The starting design is a 63-residue helical minibinder set against the toxin CcdB from Hyphomicrobium, which it meets mainly through its first helix, with support from its third. All structures and binding outcomes here come from prediction, and none has been measured experimentally.

Target: MRQFDVFAKPSEASRDFAPFVIVLQSDLTMTKTTVVVAPLVLPDRLPEPSRLFPRMHVGETPLVLSTSELAGIGRKQLRQHVTNLSGSRDAIIAALDLLFTGI

Starting binder: MSAREKRRIVRRIMLEVIQEVGHGDPEAAEHELYVRVKEEGGFSEEEVRELARKLLEFIRSLQ

Predicted structure:
């Protein structure tokens, strides 16, 4: 499991509008069973894309990072690896910095 | 310490605290953030308290 790995969202209840989660944390020890993720949501479900909610793609599907919905999730719940979005690193990092520090 | 380095440290610690404490106990997350940022050094007491307050507010907003 690597930072920016994208998985199918474990809960089917919200897959219609938030089909994926993305891993935001990479430095895990063997003693840590959880990982911090945020949802990737369909663009119609959030305010316009912004520095706080950056747009990205999984394949040809446009999605928006729902940066404010960070959650710790059990690593075993992340089963269906889809892709890795390291190409969006700068946008994701900027969104996290804006969320946590306001700048 | 540069503003960029400070942001990197804060981002790392915020993610660690969310991972380890979760969002079920906002006051514990606030305390843990305070302790870890203070231990890094290079942040003023005012900066540390403001960051801890921001994490508390953020986690409460997830409730």
């Amino acid at each position: 499991m690597r930072q920016f790995d994208v998985f199918a969202k474990p809960s089917e209840a919200s897959r219609d509008f938030a089909p994926f989660v993305i891993v935001l944390q990479s430095d895990l020890t063997m003693t840590k069973t959880t990982v911090v993720v945020a949802p990737l949501v369909l663009p119609d479900r959030l305010p316009e894309p912004s520095r706080l909610f950056p747009r990205m793609h999984v394949g040809e599907t446009p999605l928006v990072l729902s940066t404010s919905e960070l959650a710790g999730i059990g690593r075993k719940q992340l089963r269906q690896h889809v892709t890795n979005l390291s190409g969006s690193r700068d946008a994701i990092i900027a969104a996290l910095d804006l969320l946590f520090t306001g700048i | 310490m540069s503003a960029r380095e400070k942001r990197r440290i804060v981002r790392r610690i915020m993610l660690e605290v969310i991972q380890e404490v979760g969002h079920g106990d906002p006051e514990a997350a606030e305390h843990e953030l305070y302790v870890r940022v203070k231990e890094e050094g290079g942040f003023s007491e005012e900066e540390v308290r403001e960051l801890a307050r921001k994490l508390l507010e953020f986690i409460r907003s997830l409730q």

On the binder's first helix, R7 and R11 form salt bridges with the target's D97, and V10 rests against target T101. Binder R11, M14, L15 and I18 gather around target F100. Further along, Q19 hydrogen-bonds to target Q25 and T34, and E20 pairs with target K32. From the third helix, K54 reaches the backbone of target T101, while F58 lies against target S68, L70 and L99.

The first trial combines M14R and L62E, and it ranks far worse than the starting baseline. Binder M14 had rested on target F100, and L62 only grazed target S68 and L70. The variant has no reliable placement on the target. Both mutations put charge where a nonpolar side chain was, and their effects cannot be separated.

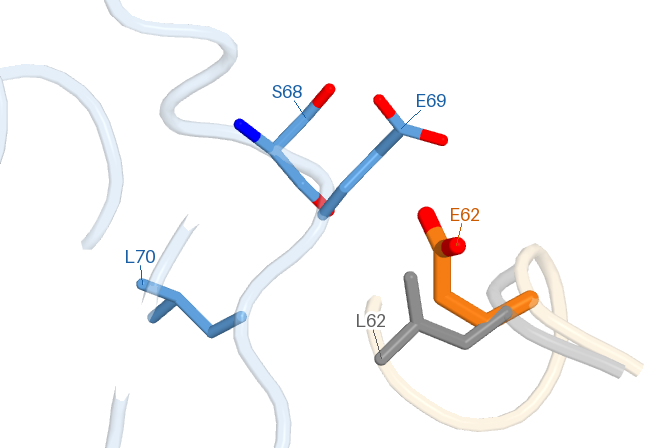
L62E, overlaid on the earlier pose near target S68, E69 and L70, with the old side chain gray, the new one orange and target residues blue. These views use one predicted model apiece and draw its polar contacts as dashes; only those that persist from model to model count as bonds in the text.

In trial 2, K54R greatly outperforms the baseline in silico. The lysine's hydrogen bond to the target T101 backbone gives way to arginine lying against target F100 and T101. The broad, flat guanidinium group plausibly covers this surface better while keeping the positive charge. K54R is carried forward.

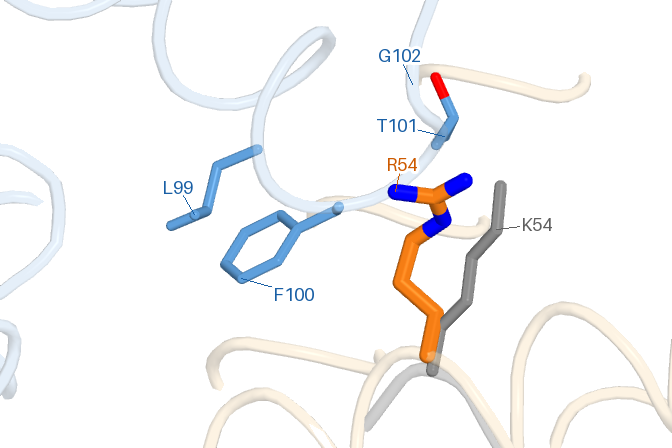
K54R beside target L99, F100, T101 and G102.

I18L, in trial 3, is expected to reduce affinity. Isoleucine touches target V36 and F100, whereas leucine keeps F100 but trades V36 for L70. The two are equally large and similarly hydrophobic, so shape is the likely issue, with isoleucine's branch near the backbone fitting better against V36.

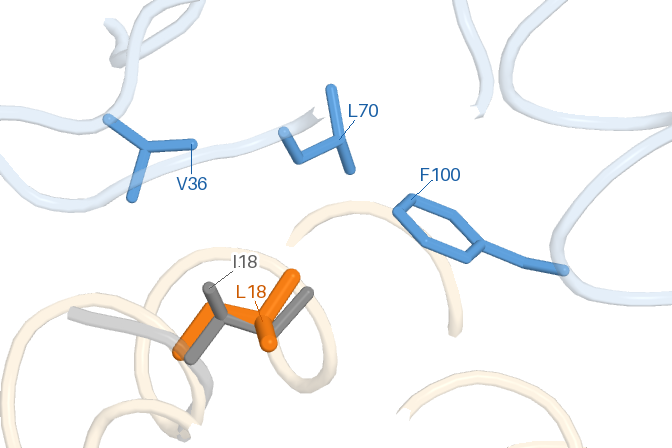
I18L among target V36, L70 and F100.

Trial 4 tests R11K, and the predicted effect is strongly negative. Binder R11 lies along target I93, L96 and F100 and pairs with D97, despite the like charge of target R89 nearby. With lysine, no dependable complex emerges. Positive charge alone seems insufficient, perhaps because arginine's reach and flat tip let it pack and pair at once.

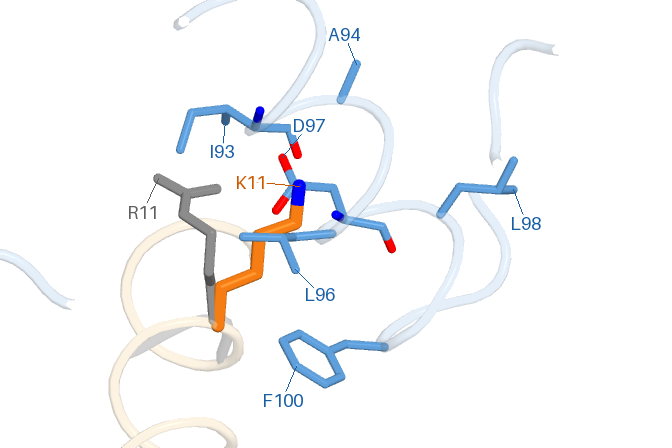
R11K, overlaid on the earlier pose by target I93, L96, D97 and F100.

R7G ranks far worse in trial 5. The arginine had leaned on target D97 and formed a salt bridge with it, and the glycine variant cannot be placed with confidence. Glycine removes that contact entirely and may also loosen the binder's first helix.

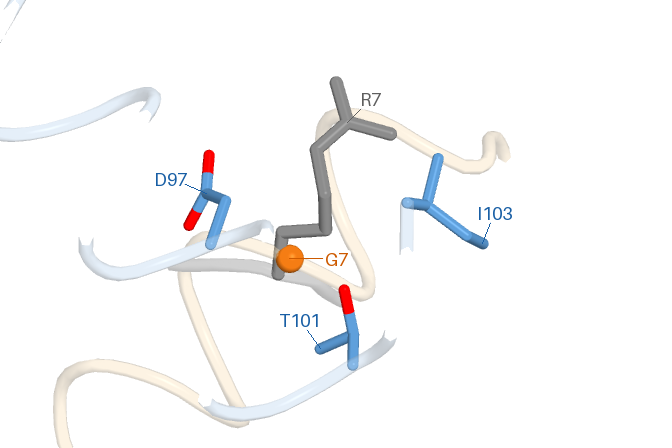
R7G near target D97, T101 and I103.

In trial 6, Q19E is heavily disfavored by the calculation. Glutamine hydrogen-bonds to target Q25 and the T34 backbone, and also touches K32 and V36. Glutamate retains a hydrogen bond to T34 and contact with V36 but loses Q25 and K32, while binder I18 shifts from target V36 to L70. An amide both donates and accepts hydrogen bonds, whereas a carboxylate only accepts, which probably explains the loss.

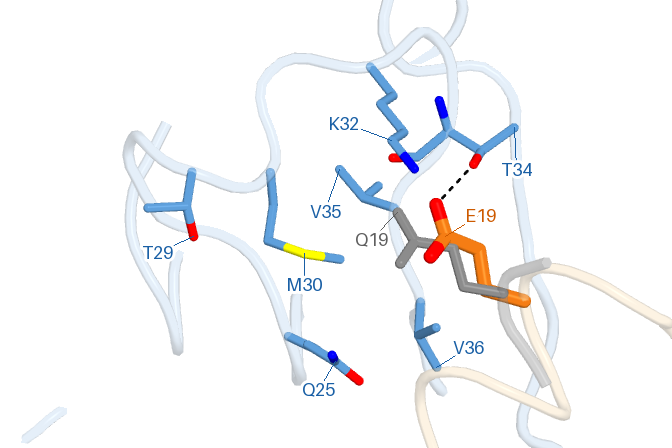
Q19E with target Q25, K32, T34 and V36.

Trial 7 brings F58I, which is expected to enhance affinity. Phenylalanine spans target S68, L70 and L99, while isoleucine sits against L99 and F100. Binder I18 also gains target L70, and binder L62 gains target E69. The smaller side chain may let its neighbors settle closer. The baseline now carries K54R and F58I.

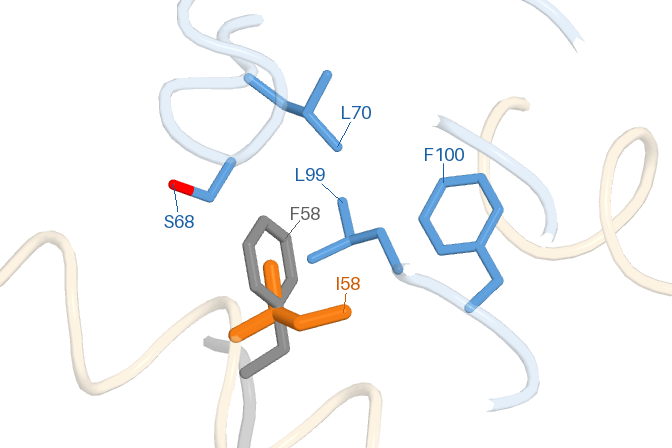
F58I among target S68, L70, L99 and F100.

M14E, in trial 8, underperforms by a wide margin in silico. Methionine's contact with target F100 is replaced by no convincing binding mode at all. This mutation stands alone, and it suggests that a carboxylate is poorly tolerated against that aromatic ring.

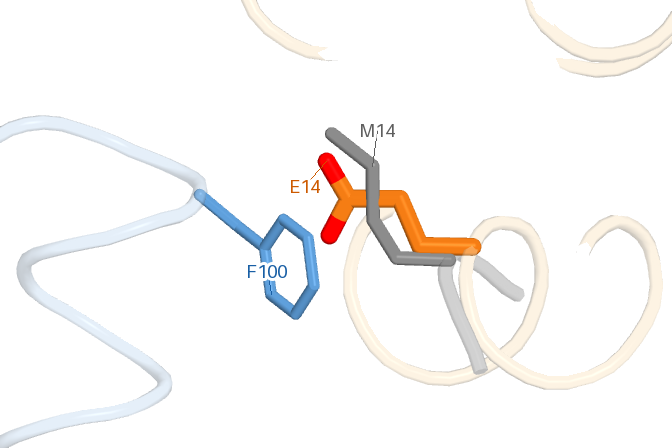
M14E next to target F100.

With R11Y in trial 9, the predicted effect is large and negative. The variant finds no settled position. Tyrosine could in principle cover target I93, L96 and F100, but its rigid, neutral ring cannot reproduce the salt bridge to D97.

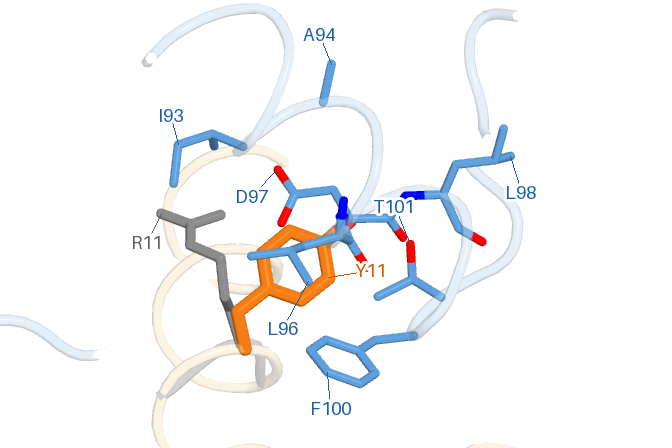
R11Y, overlaid on the earlier pose by target I93, L96, D97 and F100.

Trial 10 pairs M14K with L55Q and ranks far below the baseline, leaving the binder's placement uncertain. Lysine puts a charge where methionine met target F100. Binder L55 has no consistent target contact, though glutamine there could weaken the binder's own core. Either mutation could be responsible.

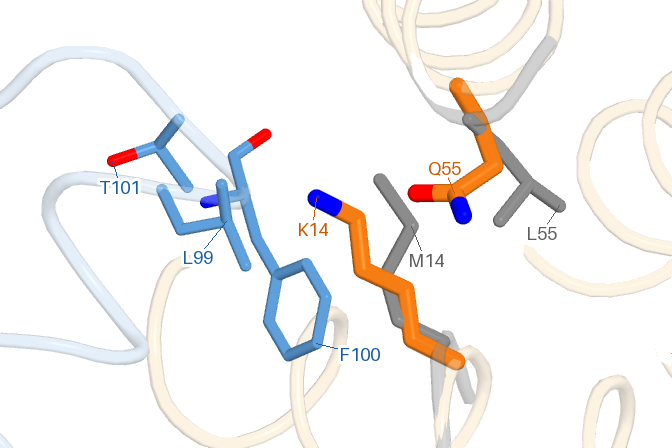
M14K and L55Q, overlaid on the earlier pose near target L99, F100 and T101.

R11T, in trial 11, is expected to reduce affinity sharply, and again the complex is poorly defined. Threonine is probably too short to cover target I93, L96 and F100, and it has no charge for D97. Like lysine and tyrosine, it lacks arginine's combination of length, charge and a flat tip.

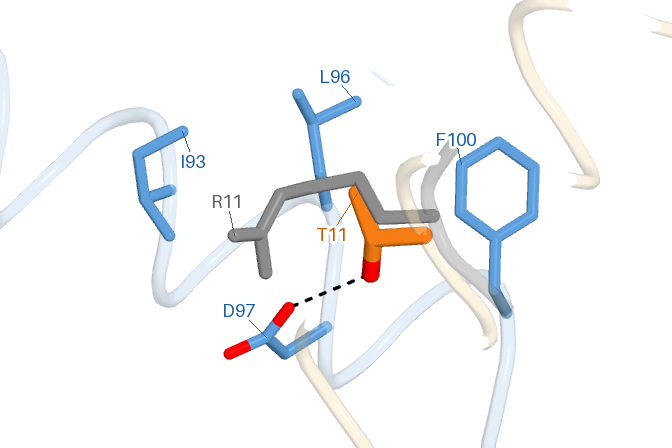
R11T with target I93, L96, D97 and F100.

The calculation strongly disfavors Q19L with R54F in trial 12, yielding no trustworthy arrangement. Leucine cannot make glutamine's side-chain hydrogen bonds at target Q25 and T34, and phenylalanine replaces the arginine resting on target T101. Both sites lose polar groups, so the cost cannot be assigned to one.

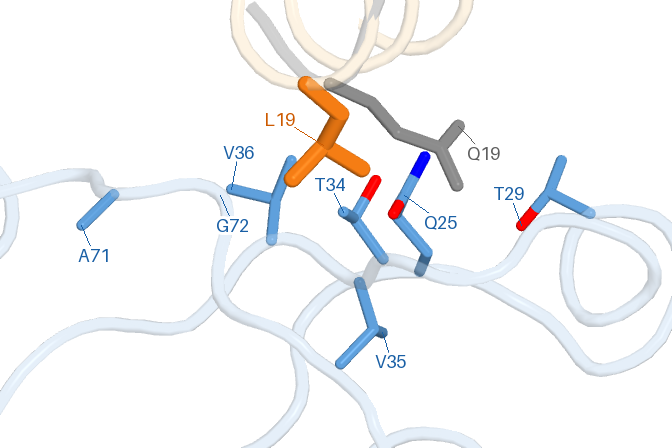
Q19L, overlaid on the earlier pose near target Q25, T34 and V36.

In trial 13, R7K with M14E ranks much worse, and the binder has no well-supported position. The affected contacts are binder R7 with target D97 and binder M14 with target F100. Since M14E alone has a similarly large effect, this says little about lysine at position 7.

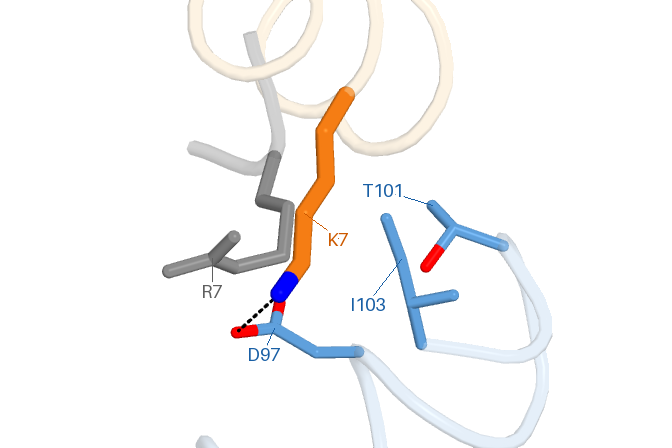
R7K near target D97, T101 and I103.

Trial 14 combines H23T and E46A, and the pair outperforms the baseline in silico. Binder H23, in a loop, has no persistent target contact, and threonine only brushes target L70. Position 46, on the third helix, has no steady contact before or after. Binder I18 even loses target F100, and Q19 loses target V36, so the contacts do not explain the gain. Both mutations join the baseline.

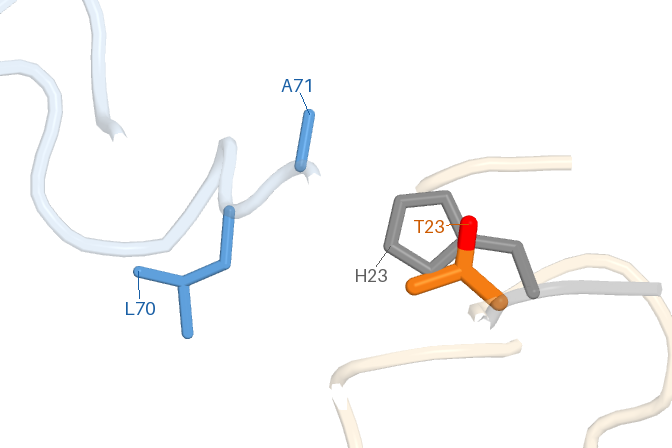
H23T beside target L70 and A71.

Trial 15 makes two reversions, T23H and I58F, and the predicted effect is negative. Histidine now hydrogen-bonds to the target L70 backbone and touches A71, while phenylalanine returns to S68, L70 and L99, giving up F100. Binder I18 regains target F100 and Q19 regains V36, but R7 loses target I103, L15 loses L24 and I18 loses L70. The result agrees with the earlier preference for I58, although this pair does not isolate it.

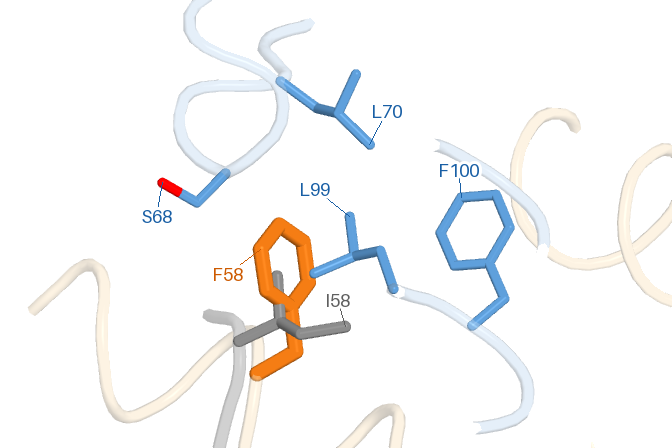
I58F among target S68, L70, L99 and F100.

R7H, in trial 16, ranks about level with the baseline and is not kept. Histidine gives up the salt bridge to target D97 but still touches D97 and I103 and adds T101, while binder R11 comes near the like charge of target R89. Taken with R7G, this suggests that position 7 needs a side chain covering the surface more than it needs a salt bridge.

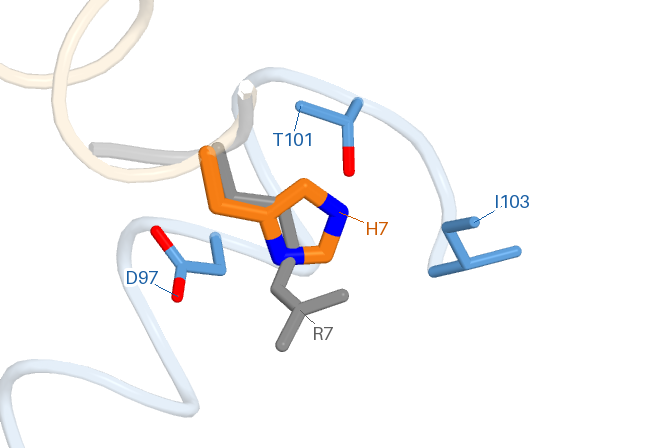
R7H with target D97, T101 and I103.

The best design overall carries H23T, E46A, K54R and F58I. It ranks far better than the start, with a confidently predicted interface.

Final binder: MSAREKRRIVRRIMLEVIQEVGTGDPEAAEHELYVRVKEEGGFSEAEVRELARRLLEIIRSLQ

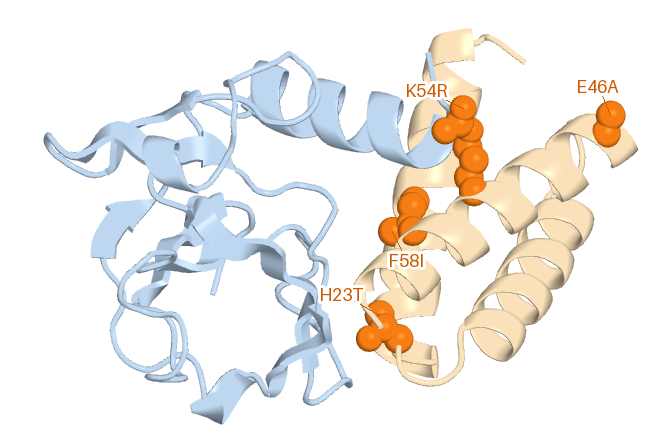
The final complex, with the target pale blue, the binder pale orange and side chains that differ from the start as orange spheres.

For this target, the predictions favor a nonpolar cover over F100, L99, V36 and L70, bordered by specific polar contacts. On the binder, that means methionine at 14, the untested V10 and L15, isoleucine over leucine at 18, and isoleucine over phenylalanine at 58. Arginine is preferred at 11, where it both packs and pairs with target D97, and over lysine at 54, against target T101. Position 19 favors glutamine's amide for target Q25 and T34, while position 7 accepts arginine or histidine. T23 and A46 are supported only as a pair. The calculations argue against charge at 14, glycine at 7, glutamate at 19, and lysine, tyrosine or threonine at 11.